# Sequence Changes in a Minibinder for an Anoxybacillus Inclusion Body Family Protein

The target was an inclusion body family protein from *Anoxybacillus*; the sequence shown may be one domain of it.

Target sequence: MSHSFEDIEKKIRTLEQELQAVNNLLSEMKKGGNVPSLQALAYFTYSFVLPINGRKKGTIVGNFIIRNIGSSSLENPVICLKIVPKECAVLTAKLGEHVAYDRRLNPLVMETWEYIDENAERTVEEKGEFWLKPAQIPHIEEGGQLAFSNFQIKLSFSDEPRTYKIYGFFYCKQLPQGIKSLNDIVIHG

Starting minibinder: REITLTELLERIFEIFQRIADELVDDDDDDDAYVRLYRELYFEGNGLHFVLELSNGRVFTYRFNI

Predicted structure:
């Protein structure tokens, strides 16, 4: 089912008015002098794809992105992706391998990711938590970013409706308590 | 109660998700794969949100903090 272009434009203008309201709140917060300094932000970008021949499976293709927005380097970065429920989802990503790609199309350096330690794979099985670190990136410079790119989560849906969630967390030396991603991945099956 | 900066940023992401949903509501009939790209970055005192959709449209919003 598609919408007319005019209907979509009207809805987007309404949402842009909501964005302006948020901008006004940010301006008032700044005038009050109470804007806390944020050190980092974390968030997902993703798409969800269903196979045409069935509704029992689905694939999330995504990235988990961390941006350093503070005034200092963020050292020894670690992420955690938590999948709930853990039994119905499989995370697929190329860990410890480089995937060659055309630098002319994407000049960024490829990130290689690995489990944080020998216990991390057991934690996946027991808690649905994927604890990962970049293999060759020891810090995120001021103004920089780090991404766990092109991961896939394959969902197997049961006959009963249920909600599948992926949470994201980022930790580093400067943020030992961690930060939660600004958004979650939420799929209703 | 007083809203935090993090809560405002979360609200911005929610609004962007609603925009994306309005623009790709045809995906159940046509394409088994739809790419959505959302980017959040800071430049000086500006917070930039960029939304790029599979149909090639790009939305860029800037907020001063």
């Amino acid at each position: 089912m598609s919408h007319s272009f005019e209907d979509i434009e009207k809805k987007i203008r309404t949402l842009e008015q909501e964005l302006q309201a948020v901008n006004n709140l940010l301006s008032e917060m700044k005038k009050g002098g109470n804007v806390p300094s944020l050190q980092a932000l974390a968030y997902f970008t993703y798409s969800f794809v269903l196979p045409i021949n069935g509704r029992k499976k689905g694939t999330i293709v995504g990235n988990f992105i961390i941006r350093n927005i503070g005034s200092s380097s963020l050292e020894n970065p670690v992420i955690c992706l938590k999948i709930v429920p853990k039994e119905c989802a499989v995370l697929t990503a190329k860990l410890g391998e480089h995937v060659a790609y055309d630098r002319r199309l994407n000049p960024l350096v490829m990130e290689t990711w690995e489990y944080i330690d020998e216990n991390a794979e057991r934690t996946v099985e027991e808690k649905g938590e994927f604890w990962l670190k970049p293999a060759q990136i020891p810090h995120i410079e001021e103004g920089g970013q780090l991404a766990f790119s092109n991961f896939q989560i394959k969902l197997s849906f049961s006959d009963e409706p249920r909600t599948y969630k992926i949470y994201g967390f980022f930790y580093c030396k400067q943020l030992p308590q961690g930060i939660k991603s600004l958004n979650d991945i939420v799929i209703h099956g | 109660r007083e809203i935090t900066l993090t809560e405002l940023l979360e609200r911005i992401f929610e609004i962007f998700q609603r925009i994306a949903d309005e623009l790709v509501d045809d995906d159940d009939d046509d394409d088994a794969y739809v790419r959505l790209y959302r980017e959040l970055y800071f430049e000086g005192n500006g917070l930039h949100f960029v939304l790029e959709l599979s149909n090639g449209r790009v939305f860029t919003y800037r907020f001063n903090i």

The structures and the binding outcomes described here were all computed; none was measured in an experiment.

## Round 1: D29K/L40V/F42Q

D29 lay in the acidic loop after the binder's first helix, and L40 and F42 lay in its first strand. The parent sequence could not be placed on the target with confidence, so none of the three could be assigned a contact. The modelled interface improved greatly, and the triple mutant became the parent sequence. K29 made only slight contact with target M1. V40 packed against target Y43 and formed a hydrogen bond to it through its backbone, while Q42 packed against target R67 and hydrogen-bonded to it. Glutamine's polar side chain can make such a bond where phenylalanine's cannot, which may have helped, but the three mutations were not separated.

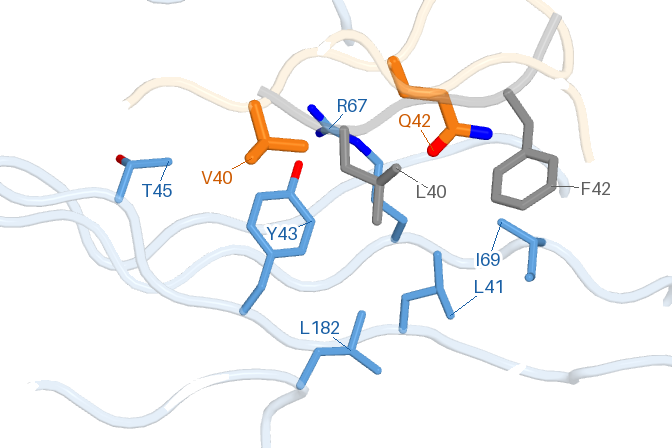
Close-up of L40V/F42Q near target Y43 and R67, with old side chains in gray, new ones in orange and target residues in blue. These views use one predicted model apiece and draw its polar contacts as dashes; only those that persist from model to model count as bonds in the text.

## Round 2: L23H/A32I/L36K

Binder L23, in the loop following the helix, hydrogen-bonded to target H3 through its backbone and packed against target I8 and K11. A32, later in that loop, and L36, in the first strand, had no steady contact. The modelled interface deteriorated sharply, and the parent sequence was kept. The triple mutant had no reliable placement, so there were no new contacts to compare, and the loss cannot be assigned to any one mutation.

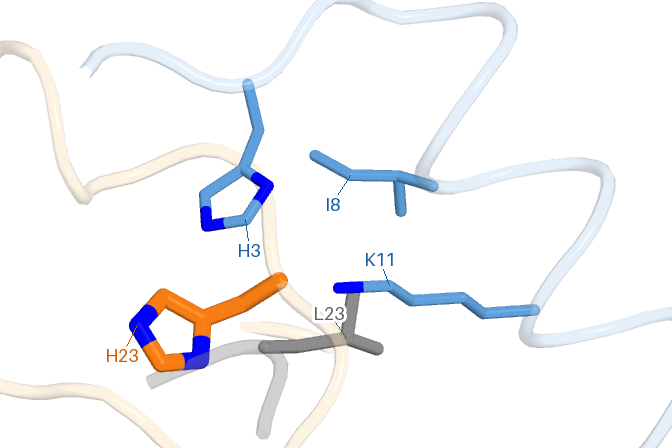
Close-up of L23H, with target H3, I8 and K11.

## Round 3: L5K/R11W/I15S/L23R

Three of these positions lined the binder's helix: L5 packed against target L38, R11 against V22 and I15 against E18. The fourth, L23, had the loop contacts described in round 2. The result was a clear predicted gain, and all four mutations were carried forward. The binder shifted on the target. K5 now touched M29 as well as L38, W11 spread over target L15, E18, L19 and V22, and S15 packed against L15, while R23 had no steady contact. Elsewhere, binder I19, E22 and V24 gained packing, but R18 lost its salt bridge with target E18. Tryptophan's large aromatic surface probably accounts for the broader contact at position 11; the overall gain belongs to the group.

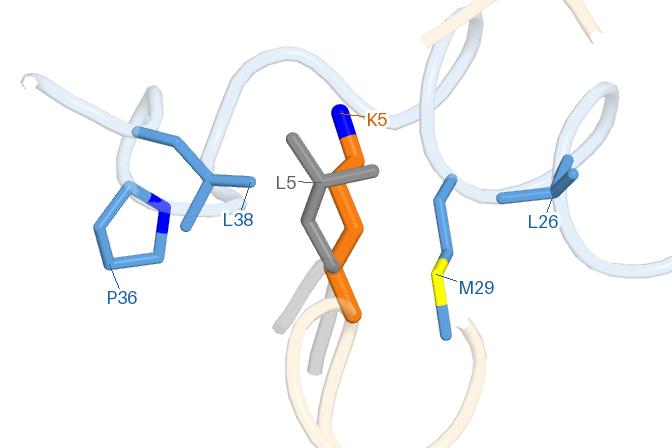
Close-up of L5K, with target M29 and L38 among the residues drawn.

## Round 4: D26E

Binder D26, in the acidic loop, packed against target F5. Lengthening it to glutamate left the prediction essentially unchanged, and the parent sequence stayed in place. E26 packed against target S4 and F5, and its side chain hydrogen-bonded to the backbone of F5. The extra length, with the charge preserved, probably allowed this reach, yet the added contacts brought no predicted benefit.

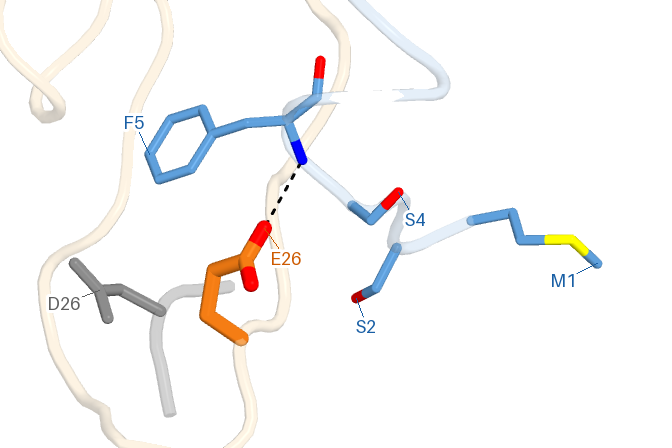
Close-up of D26E, with target S4 and F5 among the residues drawn.

## Round 5: L53Y

L53, in the binder's second strand, packed against target F5 and E9. Replacing it with tyrosine caused a large predicted loss, so the parent sequence was retained. Confidence in the placement disappeared, leaving no new contacts to examine. As this was a single mutation, the predicted loss can be attributed to it; tyrosine's greater bulk and its polar hydroxyl may suit this site poorly.

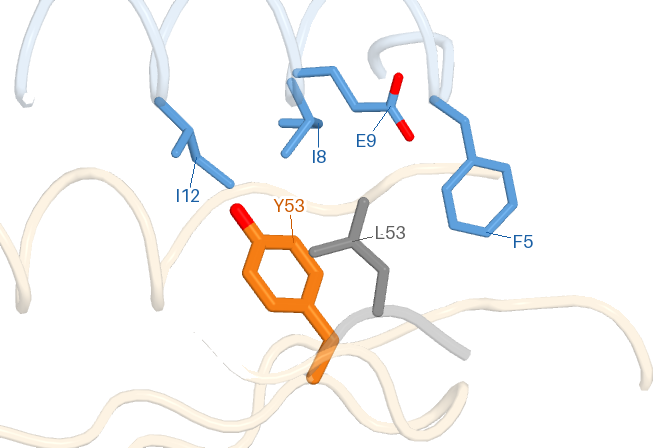
Close-up of L53Y, with target F5 and E9 among the residues drawn.

## Round 6: D25P/D28E/R38Y/F63M

In the binder's loop, D25 lightly touched target S2 and S4, and D28 had no steady contact. R38, in the first strand, brushed target F44, T45 and N183. F63, in the third strand, packed against target L19, N23 and L26. The modelled interface became far worse, and the parent sequence was unchanged. No dependable placement remained. Methionine lacks phenylalanine's aromatic ring, which may have weakened the contact at position 63, but the four effects cannot be untangled.

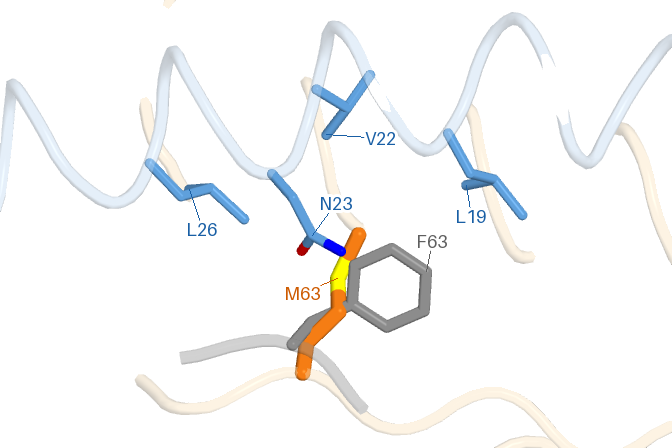
Close-up of F63M, with target L19, V22, N23 and L26.

## Round 7: D26E/R38L/E52R

D26E returned with two partners. Binder D26 still packed against target F5, R38 made its light contacts with F44, T45 and N183, and E52, in the second strand, had no steady contact. Together the mutations gave a clear predicted gain and became part of the parent sequence. E26 touched F5 only lightly, L38 hydrogen-bonded to target Y46 through its backbone, and R52 came near F48. Binder T6, I12 and Q17 gained packing, while A32, V40 and L53 each lost some. Because D26E alone had been neutral in round 4, the gain probably depended on R38L, E52R or the combination.

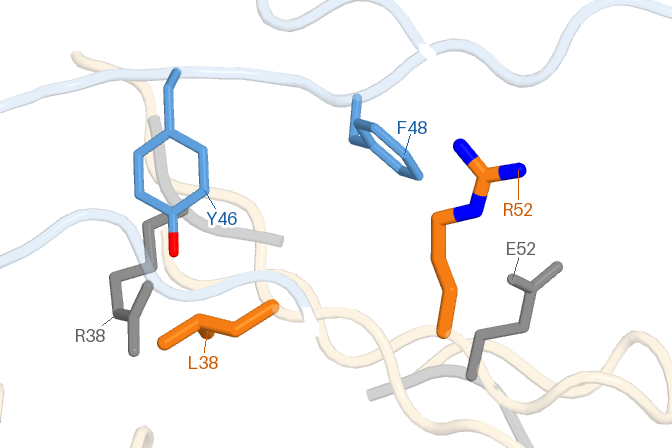
Close-up of R38L/E52R, with the old binder laid onto the new pose and target Y46 and F48 drawn.

## Round 8: E22F/F59Y/Y61F

Binder E22, at the end of the helix, hydrogen-bonded to target H3, formed a salt bridge with K11 and packed against H3 and I8. In the third strand, F59 packed against target E9 and I12, while Y61 packed against E16 and hydrogen-bonded to it. The modelled interface deteriorated, and the parent sequence was kept. F22 still packed against I8 and K11 but lost both polar interactions. Y59 gained a hydrogen bond to E9, and F61 lost the one to E16 while adding packing against L19. Binder W11 also lost its packing against L15 and E18. Uncharged phenylalanine cannot form a salt bridge, a likely contributor to the loss.

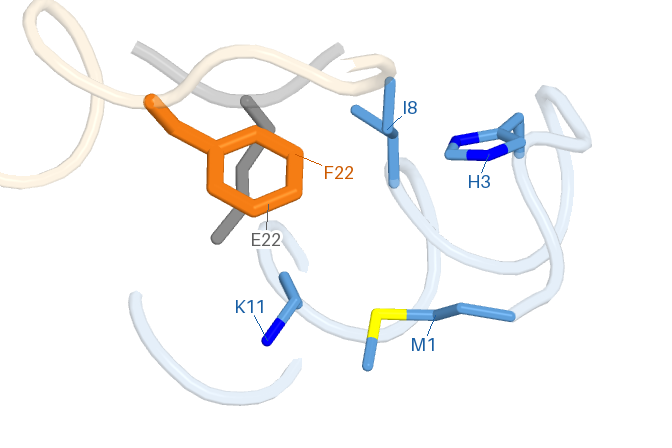
Close-up of E22F, with target H3, I8 and K11 among the residues drawn.

## Round 9: A20T/E43W/N55L

Binder A20, in the helix, lightly touched target H188. E43, in the first strand, had no steady contact, and N55, in the loop before the third strand, packed against target F5. A large predicted loss followed, and the parent sequence stood. The placement was no longer reliable, so the contacts cannot show which substitution mattered.

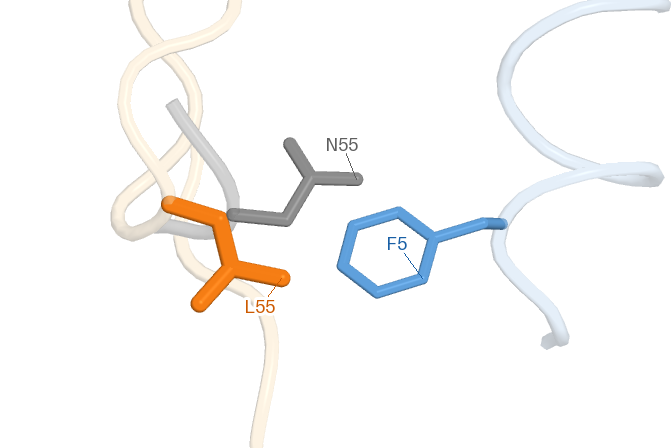
Close-up of N55L, with the variant laid onto the earlier design's pose and target F5 drawn.

## Round 10: T4F/D25A/V40E/Y41N

T4, near the start of the binder, lightly touched target M29. D25 hydrogen-bonded to target S2, packed against it and paired backbone to backbone with H3. In the first strand, V40 packed against target T45 and Y46 and paired with the backbone of Y46, while Y41 brushed T45. The predicted interface collapsed, and the parent sequence was retained. No trustworthy placement was left. V40E put a charge where a nonpolar side chain had packed, which may have contributed, though the round does not isolate it.

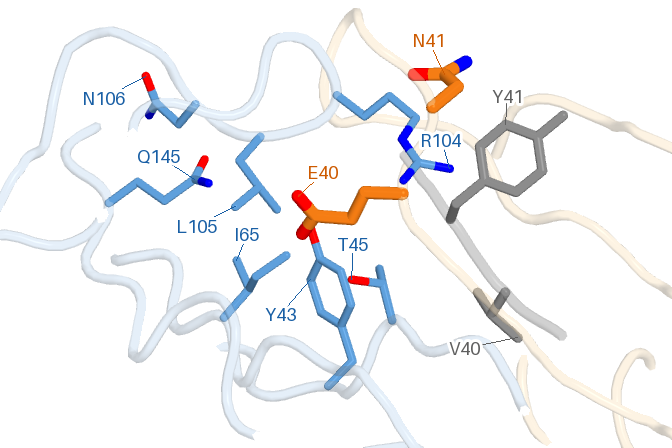
Close-up of V40E/Y41N, with the variant laid onto the earlier design's pose and target Y43 and T45 among the residues drawn.

## Round 11: E10K

Binder E10, in the helix, packed against target L182. Reversing its charge improved the modelled interface, and K10 was carried forward. It still packed against L182. Binder L36 gained contact with target I8, and F59 with L15 and E16, while I12, S15 and V24 each lost a contact. This mixed exchange does not clearly explain the gain.

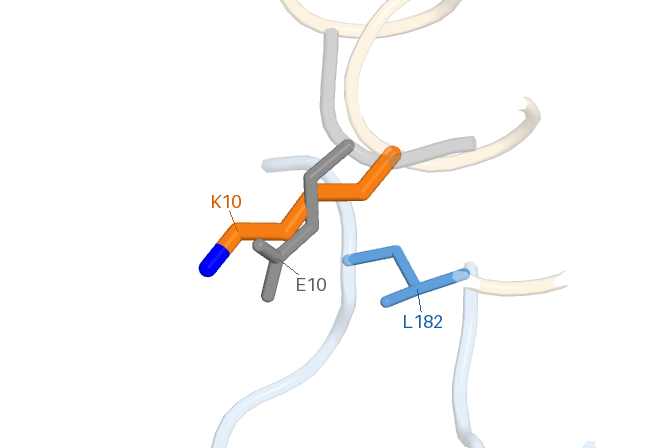
Close-up of E10K, with target L182.

## Round 12: Y37F

Y37, in the binder's first strand, lightly touched target L50. Removing its hydroxyl made no appreciable difference to the prediction, and the parent sequence kept its tyrosine. F37 packed against both F48 and L50. The less polar ring probably suits these nonpolar neighbors, but the added packing did not yield a predicted gain.

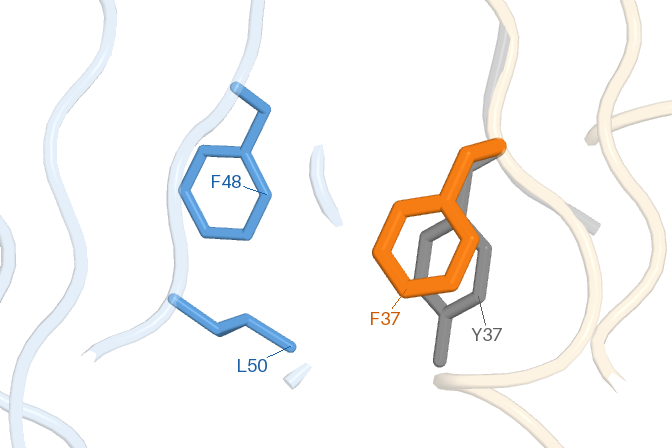
Close-up of Y37F, with target F48 and L50.

## Round 13: D30Y

Binder D30, in the acidic loop, had no steady contact with the target. The single change to tyrosine gave a predicted gain and entered the parent sequence. Y30 made no steady contact either. Elsewhere in the binder, V24 gained packing against target F5 and I8, and E26 against S4, while V34 lost contact with F5 and F59 with L15. Any benefit from Y30 therefore appears indirect, and the contacts do not establish its cause.

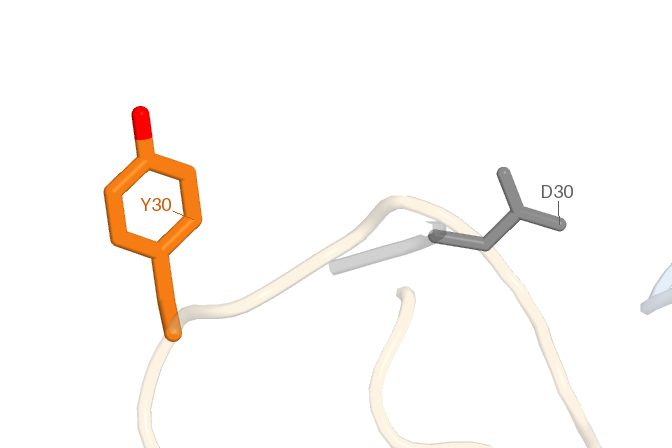
Close-up of D30Y, with the old binder laid onto the new pose and no target residue close enough to be drawn.

## Round 14: V24R/Q42L/Y61W

Binder V24, in the loop, packed against target F5 and I8. Q42, in the first strand, hydrogen-bonded to Y43, and Y61, in the third, packed against L19 and N23 and hydrogen-bonded to N23. The modelled interface deteriorated severely, leaving the parent sequence in place. The binder shifted: R24 moved to F48 and L50 and hydrogen-bonded to the backbone of H188, L42 packed against R67, and W61 packed against I12, E16 and L19. Binder D21 and E22 lost their hydrogen bonds to H188 and H3. Leucine cannot replace glutamine's side-chain hydrogen bond, which may be part of the loss.

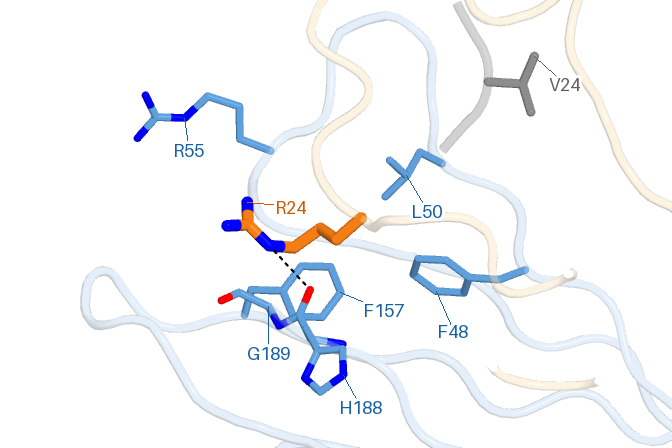
Close-up of V24R, with the old binder laid onto the new pose and target F48, L50 and H188 among the residues drawn.

## Round 15: L8M/F13Y/E26Q/L36K

In the binder's helix, L8 packed against target L25, L26 and M29, and F13 against Y43, L182 and N183. E26 packed against S4 and F5 and hydrogen-bonded to the backbone of F5, while L36 packed against I8. A large predicted loss followed, and the parent sequence was kept. M8 and Y13 preserved their packing, but Q26 and K36 had no steady contact. Binder E22 also lost its hydrogen bond to H3. Lysine's charge is probably a poor match for nonpolar I8, though the four mutations were tested only together.

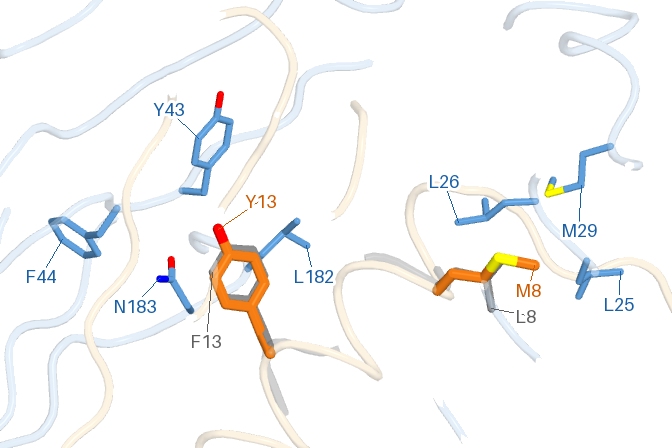
Close-up of L8M/F13Y, with target L25, L26, M29, Y43 and L182 among the residues drawn.

## Round 16: F16V/E26D/E39L/F59L

Binder F16, in the helix, packed against target L15 and L19. E26 had the contacts described in round 15. E39, in the first strand, packed against S47 and hydrogen-bonded to the backbone of F48, and F59, in the third, packed against I12, E16 and L19. The predicted interface became far worse, so the parent sequence did not change. V16 touched its neighbors only lightly, D26 had no steady contact, L39 kept S47 but not the hydrogen bond, and L59 kept only I12. Smaller side chains at positions 16 and 59 probably covered less of the target, but no single mutation can be blamed.

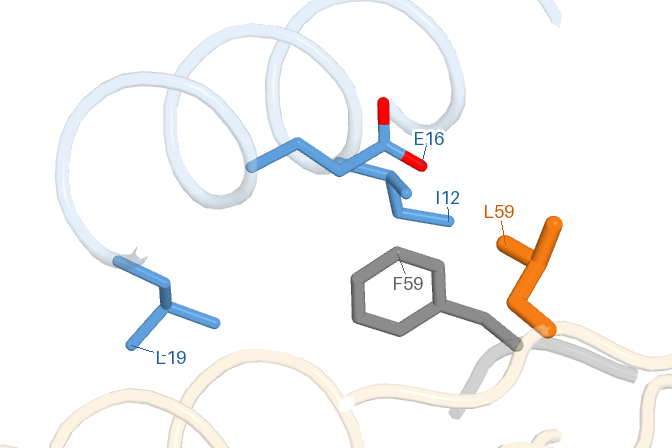
Close-up of F59L, with target I12, E16 and L19.

## The Best Design

The best design was the parent sequence established in round 13. Its modelled interface was far better than the starting design's, and its placement was predicted with confidence.

Final minibinder: REITKTELLKWIFESFQRIADERVDEDDKYDAYVRLYLEVYQEGNGLHFVLRLSNGRVFTYRFNI

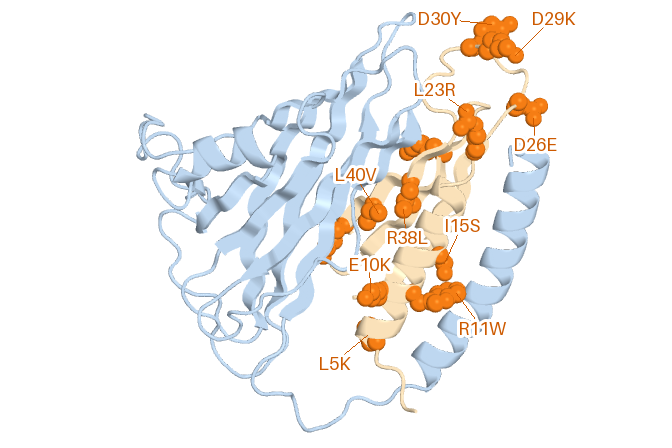
The whole final complex, with the target in pale blue, the binder in pale orange and side chains that differ from the start as orange spheres.

## What This Target Wants from a Binder

The predictions favor a helix with a nonpolar face. Binder L8, W11, F13, F16 and I19 cover target residues from K11 to M29, along with Y43, L182 and N183. Large aromatic side chains seem useful at 11 and 16, although both were changed only within groups. Lysine is favored over glutamate at 10, a result from a single mutation.

At the end of the helix and in the loop, acidic side chains at 22 and 26 suit target H3, K11 and the backbone of F5. Glutamate at 26 reached further than aspartate, but was neutral when tested alone. V24 offers nonpolar packing against F5 and I8. Tyrosine at 30 is favored over aspartate for reasons the contacts do not reveal.

In the strands, L53 has the firmest support, since tyrosine there was strongly disfavored on its own. Nonpolar side chains also fit at 36, 40, 59 and 63, with aromatic ones at the last two. Polar groups seem to belong at 39, 42 and 61, where they hydrogen-bond to the target. Position 37 accepts tyrosine or phenylalanine.

The predictions advise against placing charge at 36 or 40, removing the acid at 22, or trimming the aromatic rings at 16 and 59. These cautions remain tentative, because each rests on mutations made together.